Designing a nanobody against the protein O13800

The target is the protein with UniProt accession O13800, or possibly one domain of it. The site addressed here consists of a stretch of β-strand, the loop that follows it and the helices on either side.

Target sequence: MNQVTQFSGNSANLMLYWILKSYYSRFDRIMWIDTLGTFNPAALPLPCLEKTMLVRSFDAQGLKDAVDELESNLKSSEDQAYALCIDSFSNPIGLLMAQGNISFAHAFMMTLGRKCRILTRKFRLAVYLSTSLVYIKQLHLSKPALGNSWPFCLDHSYILEDQQHNKCLVHCNQSRKDLLGCSQLFLLLKGSFTHEYLTIDFYNGTPVSVSSKLHVSPSLYHSSTLNSPS

Starting nanobody sequence: DVQLVESGGGLVQPGGSLRLSCAASGRTFSSYAVGWFRQAPGKEREFIGAISGSGGSTYYAVSEKGRFTISRDNSKNTLYLQMNSLRPEDTAVYYCAAKEYFTAVSYSDYDYWGQGTLVTVSS

In silico complex, binder last:
Amino acid sequence: MNQVTQFSGNSANLMLYWILKSYYSRFDRIMWIDTLGTFNPAALPLPCLEKTMLVRSFDAQGLKDAVDELESNLKSSEDQAYALCIDSFSNPIGLLMAQGNISFAHAFMMTLGRKCRILTRKFRLAVYLSTSLVYIKQLHLSKPALGNSWPFCLDHSYILEDQQHNKCLVHCNQSRKDLLGCSQLFLLLKGSFTHEYLTIDFYNGTPVSVSSKLHVSPSLYHSSTLNSPS
Amino acid sequence: DVQLVESGGGLVQPGGSLRLSCAASGRTFSSYAVGWFRQAPGKEREFIGAISGSGGSTYYAVSEKGRFTISRDNSKNTLYLQMNSLRPEDTAVYYCAAKEYFTAVSYSDYDYWGQGTLVTVSS
């Protein structure tokens, strides 16, 4: 199943690199939208880079134009599998909101997010997003940016919590599966995640021993696509 | 409806830098998506990158590991390709191309092409 998956936190872009390192062979094409100017090609293997289109978009209109370009490419190459990575989705939306028309910025964001989700249903497309966390001082809690309506555009949402000793704990914040409260521990070695991780399930900070996995693996099978009855 | 002329090619040593220019004439430059391609001897034409007509997004084939930067100056009707850390493998004829349709800045279907400028990376 092709899906929209969000990662939130300081190490969210490292998770996007890890996903591409793990799964690039399943994609024919990759689009990476870099809204911060921080894309690091050294983080990816050369075969992955050779199928990657880097898009530098520093405002919300540029982000929309890049998604429209992806849609055009999908329509012209319906047999190809695509990945879309957006690092960071929250930055250009935040800049648009800072211009003072919050209702317009919210509508723009929701329209774009819904478009991404629709594209994952129509085409062989997996979408991976990074967003920032916002701290809520009254609750002593960090949560994903972009407000309460944004999660309706997502299939999965994970929160990254940096740990001591170069570790990163990945919490399932939202899932279509019964994975809420699940956590996975990643090792951060030499500025990248390793493919080795421990599955540790937490419930409100209490460890519960249950083995589960992130829903980040691309599903490139079109359940609604004619798979040639023979 | 638009004519494109590349310039700035030449001989450069490995590790050097070079900036290519593409001057556009005819129709208003800002109404086109414009891009850079190259063709090495005996190889197929290869997409390098493009920039939207609005200028809001730049698109790159990433095999060059971020060594190349595309920009445009609409007041001068000029597209640029900044190439850094040049290698002998970058030796090719470099082409500027333009496309009228706003939603397809990358990959294919460019309508207008320059004649190319040769870049040779050699000691």
């Amino acid at each position: 199943m092709n899906q929209v998956t969000q990662f939130s936190g300081n190490s969210a872009n490292l998770m996007l690199y890890w996903i591409l390192k793990s799964y690039y062979s399943r994609f024919d094409r990759i689009m990476w939208i870099d809204t911060l100017g921080t894309f690091n090609p050294a983080a990816l293997p050369l075969p992955c880079l050779e199928k990657t289109m880097l898009v530098r978009s520093f405002d919300a209109q540029g982000l929309k134009d890049a998604v429209d370009e992806l849609e055009s490419n999908l329509k012209s190459s319906e047999d190809q599998a695509y990945a879309l990575c957006i690092d960071s989705f929250s930055n250009p939306i935040g800049l648009l909101m800072a211009q003072g028309n919050i209702s317009f910025a919210h509508a723009f964001m929701m329209t774009l997010g819904r478009k991404c989700r629709i594209l994952t249903r129509k085409f062989r497309l997996a979408v991976y997003l990074s967003t920032s966390l916002v701290y809520i001082k009254q609750l002593h809690l960090s949560k994903p940016a972009l407000g309460n309506s944004w999660p309706f555009c997502l299939d999965h949402s994970y929160i990254l919590e940096d740990q001591q000793h170069n570790k990163c704990l990945v919490h399932c914040n939202q899932s279509r599966k019964d994975l809420l409260g699940c956590s996975q521990l990643f090792l951060l070695l030499k500025g990248s995640f390793t493919h080795e991780y421990l599955t540790i399930d937490f419930y409100n900070g209490t460890p519960v021993s249950v083995s589960s996995k992130l829903h980040v693996s691309p599903s490139l099978y079109h359940s609604s696509t004619l798979n040639s009855p023979s | 409806d638009v004519q494109l002329v590349e310039s700035g090619g030449g001989l450069v040593q490995p590790g050097g830098s070079l900036r290519l220019s593409c001057a556009a004439s005819g129709r208003t430059f800002s109404s086109y998506a414009v891009g850079w391609f190259r063709q090495a001897p005996g190889k197929e034409r290869e997409f390098i990158g493009a920039i939207s007509g609005s200028g809001g997004s730049t698109y790159y084939a990433v095999s060059e590991k971020g060594r190349f930067t595309i920009s445009r100056d609409n007041s001068k009707n000029t597209l640029y390709l900044q190439m850094n850390s040049l290698r002998p493998e970058d030796t090719a004829v470099y082409y500027c191309a333009a496309k009228e349709y706003f939603t397809a800045v990358s990959y294919s279907d460019y309508d207008y092409w320059g004649q190319g400028t040769l870049v040779t990376v050699s000691s």

All structures and outcomes here are computed rather than measured, so experiments might show something different. Residues are numbered sequentially along each chain, without an antibody numbering scheme.

In the starting complex, binder residues T58, Y60 and V62 form backbone hydrogen bonds with target residues R56, L54 and T52, respectively, pairing CDR2 and the adjoining framework with the target strand. Binder Y59 lies against target M53, V55, A66 and E69, and the CDR3 backbone hydrogen-bonds to that same glutamate. Each round mutates the incumbent, meaning the best design so far. Mutations always refer to the binder.

Round 1 tries T103R in CDR3, which performs on a par with the starting design in silico. The threonine grazes target E69 and S72, and the arginine only grazes E69. Opposite charges are near each other, but no steady salt bridge forms. The mutation is dropped.

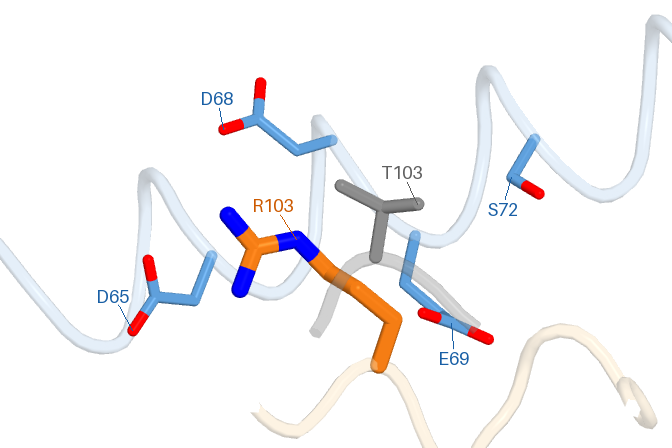
T103R near target D65, D68, E69 and S72, with the old side chain in gray, the new one in orange and target residues in blue. Here and below, any dashes link polar atoms that lie close in one sampled model; only those that persist from model to model count as bonds in the text.

In round 2, S106W slightly outperforms the incumbent in silico. This CDR3 serine has no lasting target contact, whereas tryptophan reaches target R29, M31, M53, N73 and Y82. Its broad ring probably helps by covering methionine and aromatic surface, although binder Y59 loses contact with target A66. The variant becomes the incumbent.

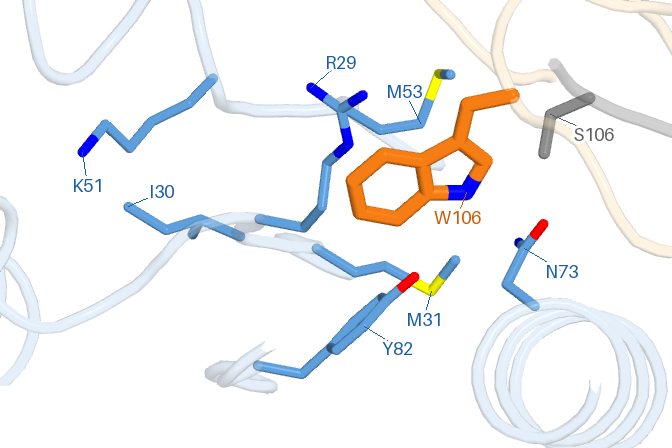
S106W with target R29, M31, M53, N73 and Y82.

Round 3 combines V62I+K65W+W106S and underperforms by a wide margin in silico. In the incumbent, framework V62 sits among target F39, L49, T52 and L54, and K65 rests on target P41. The variant cannot be placed reliably on the target, so contacts cannot explain the result. Undoing the small gain from W106 seems insufficient, which casts suspicion on one or both framework mutations. None of the three is kept.

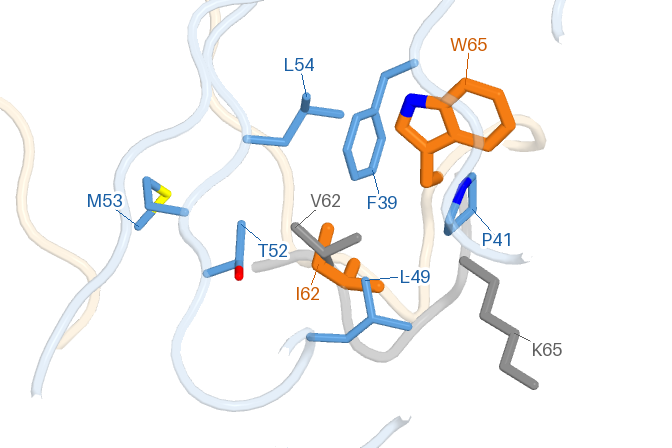
V62I+K65W with target F39, P41, L49, T52 and L54.

Round 4 tests T58Y+W106S, and the computed result is a draw. In CDR2, tyrosine preserves the backbone bond to target R56 and adds packing against target F58. Serine gives up the tryptophan's contacts, while binder T103 settles against target E69. These gains and losses may cancel, and the incumbent stays.

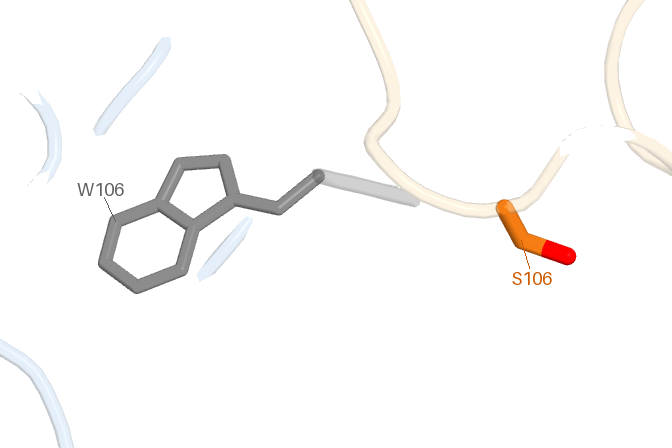
W106S, with the old binder superimposed on the new pose and no target residue near enough to draw.

With A61T+W106S, round 5 underperforms the incumbent in silico. Framework position 61 only brushes target T52 and M53, whether as alanine or threonine, so it offers no evident replacement for the lost tryptophan contacts. A salt bridge appears between binder K99 and target E69 but apparently does not compensate. Both mutations are discarded.

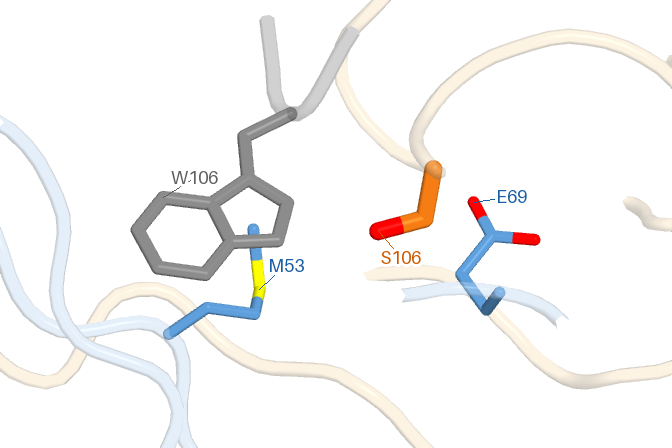
W106S near target M53 and E69, with the old binder superimposed on the new pose.

Round 6 introduces V62L+K65Y+W106S and roughly matches the incumbent in silico. Leucine occupies the same largely hydrophobic patch as valine, tyrosine takes over the contact with target P41, and the tryptophan contacts again disappear. Since round 3 also carries W106S, this framework pair is evidently better tolerated than isoleucine and tryptophan, perhaps for reasons of shape. The incumbent is unchanged.

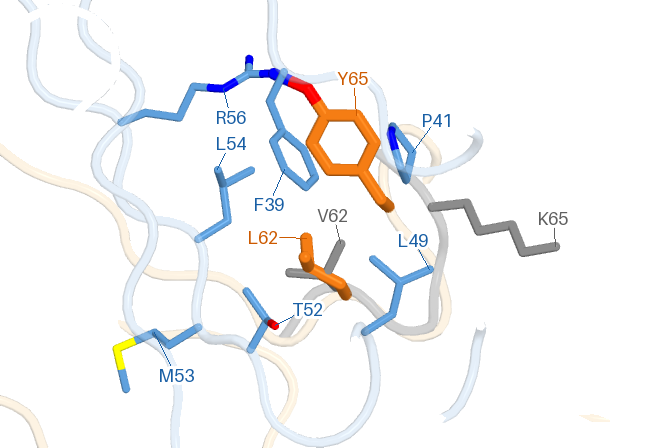
V62L+K65Y with target F39, P41, L49, T52 and L54.

Round 7 rewrites CDR3 with E100P+F102S+T103R+W106M+S108E, and the variant far outperforms the incumbent in silico. Positions 100 and 108 have no stable target contact before or after. S102 loses the phenylalanine's packing against target E69, R103 skims target D68 and E69, and M106 retains only target M53 from the tryptophan's partners.

These contacts do not explain the gain. Proline might restrict the loop to a useful shape, and arginine might suit the acidic helix nearby, although T103R alone made no difference in round 1. No single mutation can be credited, and all five are carried forward.

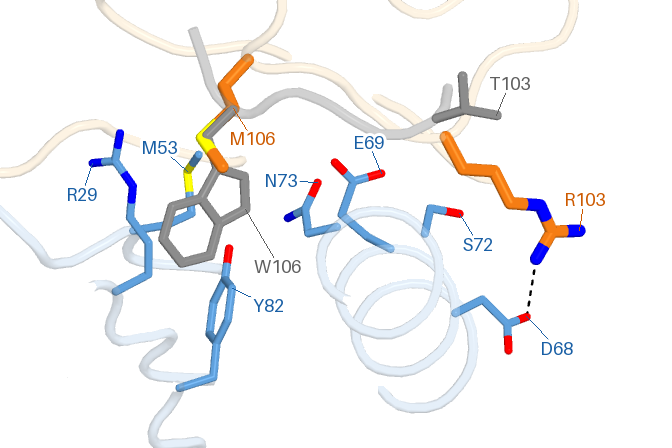
W106M+T103R with target R29, M53, D68, E69, N73 and Y82.

In round 8, Y59F+K65Y probably underperforms in silico. F59 keeps the tyrosine's packing partners and adds target A66. K65, which now lies against target L49, gives way to a tyrosine that contacts target F39, P41, L54 and R56 and hydrogen-bonds to R56. However, the binder shifts. Although CDR3 finds new contacts, binder S54 loses its hydrogen bond to target D65, and binder Y60 and V105 lose their packing against target L54 and E69, respectively. The rearrangement may cost more than it adds, and the pair is not kept.

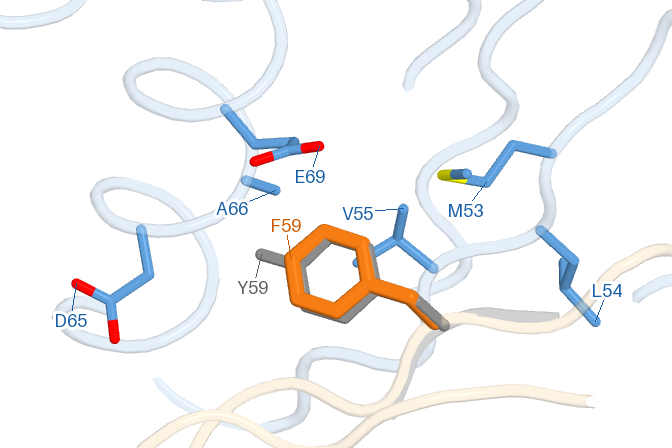
Y59F with target M53, V55, A66 and E69.

Round 9 pairs G56N+K65Y and comes out level with the incumbent in silico. Unlike glycine, N56 in CDR2 reaches the target loop around F58 and D59, though only lightly. Y65 makes the same contacts as in round 8, and the bond from binder S54 to target D65 is again lost. The added contacts bring no net predicted benefit, so the incumbent stands.

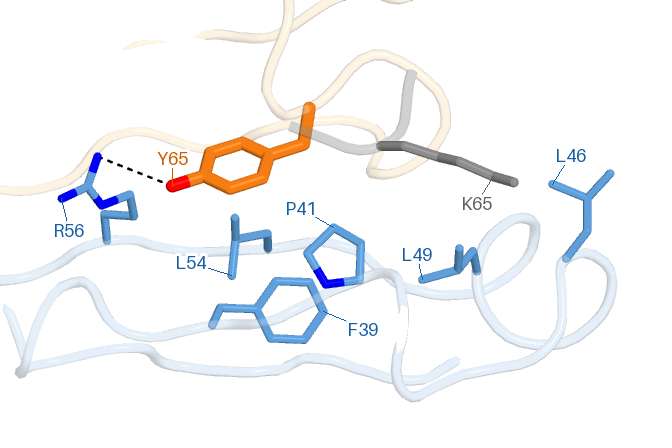
K65Y with target F39, P41, L49, L54 and R56.

Round 10 changes CDR2 through S54R+G56N+S57T+T58E, which outperforms the incumbent by a small margin in silico. N56 now hydrogen-bonds to target D59, and E58 adds a salt bridge to target R56 while preserving the backbone bond. In exchange, R54 loses the bond to target D65 and merely brushes Q61, and T57 loses the serine's bonds to target S57 and G62. The new polar pairings plausibly outweigh the old ones, and the four mutations enter the incumbent together.

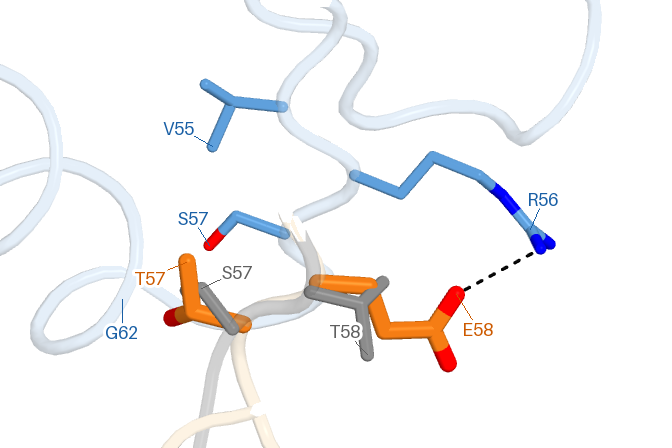
S57T+T58E with target V55, R56, S57 and G62.

A104L, in round 11, leaves computed performance essentially unchanged. The CDR3 alanine hardly reaches target E69, while leucine lies against both E69 and N73, and binder Y59 gains a hydrogen bond to E69. A hydrophobic side chain may have little to gain on this polar helix face. Alanine stays.

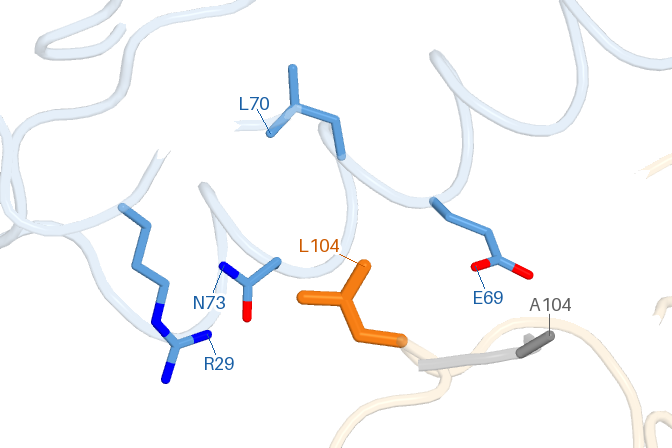
A104L near target R29, E69, L70 and N73, with the old binder superimposed on the new pose.

Round 12 makes the single mutation E58L and underperforms in silico. Leucine keeps the backbone bond and packs against target F58, but it cannot form the salt bridge with target R56. Binder Y60 also loses its packing against target L54, despite gains elsewhere. Glutamate seems to suit the neighboring arginine better than leucine does, though the tolerated tyrosine of round 4 suggests that a charge is not essential. E58 is retained.

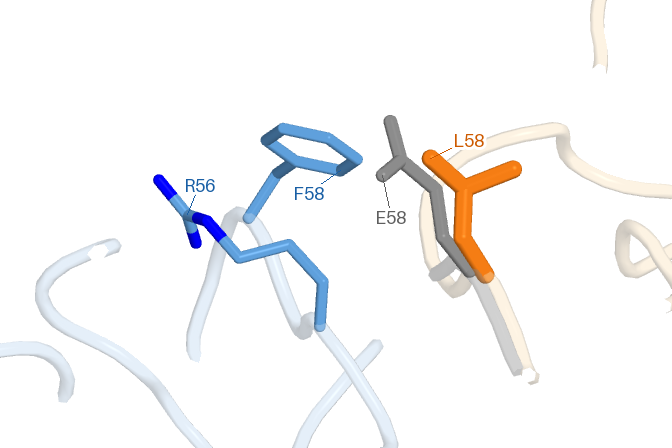
E58L with target R56 and F58.

Round 13 joins K65Y+A104L, which ties with the incumbent in silico. Y65 extends the lysine's contact with target L49 to P41 and L46, while L104 touches target S72 and bonds through its backbone to E69. Binder V62 gains contacts too, but Y59 and Y60 lose packing against target E69 and L54, respectively. The interface appears to trade one set of contacts for another, and neither mutation is adopted.

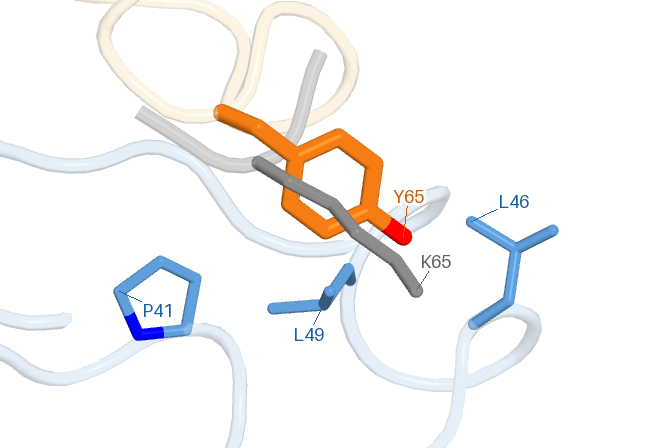
K65Y with target P41, L46 and L49.

Round 14 tests Y59F alone, and it performs about as well as the incumbent in silico. The ring still meets target V55 and E69 but no longer M53, suggesting that the hydroxyl is dispensable. Binder V62 loses some packing and E58 loses its salt bridge, so that bridge alone may not explain round 12. Tyrosine is kept.

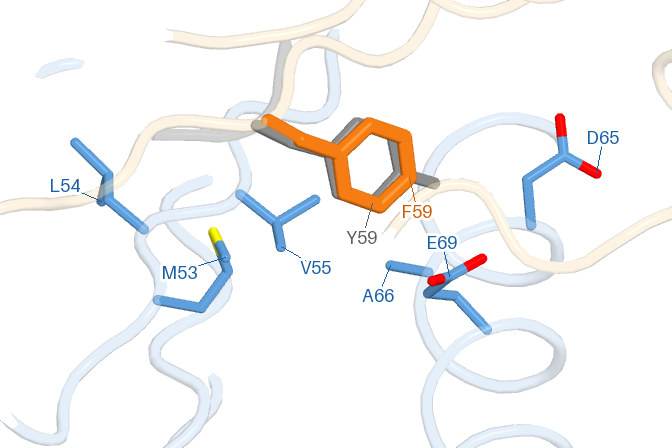
Y59F with target M53, V55, A66 and E69.

The best design overall is the incumbent from round 10, which far outperforms the starting nanobody in silico and has an interface predicted with moderate confidence. It carries S54R+G56N+S57T+T58E in CDR2 and E100P+F102S+T103R+S106M+S108E in CDR3.

Final sequence: DVQLVESGGGLVQPGGSLRLSCAASGRTFSSYAVGWFRQAPGKEREFIGAISGRGNTEYYAVSEKGRFTISRDNSKNTLYLQMNSLRPEDTAVYYCAAKPYSRAVMYEDYDYWGQGTLVTVSS

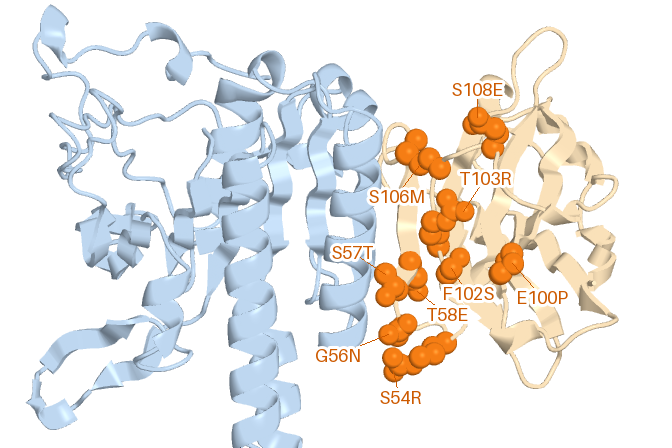
The whole final complex, with the target in pale blue, the binder in pale orange and side chains that differ from the start as orange spheres.

Against this target, the predictions favor a binder that pairs its backbone at positions 58 and 60 with target R56 and L54. Around that pairing, they favor an aromatic ring at 59 over target V55, tyrosine at 60, and valine or possibly leucine at 62 against target L49 and L54. Toward the target loop, the preferred side chains are polar: asparagine at 56 for target D59 and glutamate at 58 for target R56. In the favored CDR3, V105, M106 and Y107 meet target E69, M53 and N73, respectively, and the loop's mutations are best kept as a set because their individual roles are unresolved.

The predictions argue against leucine at 58 and against combining isoleucine at 62 with tryptophan at 65. They show no advantage for the designs with larger side chains at 65 or 104, so a new contact is best judged alongside whatever the rest of the interface gives up.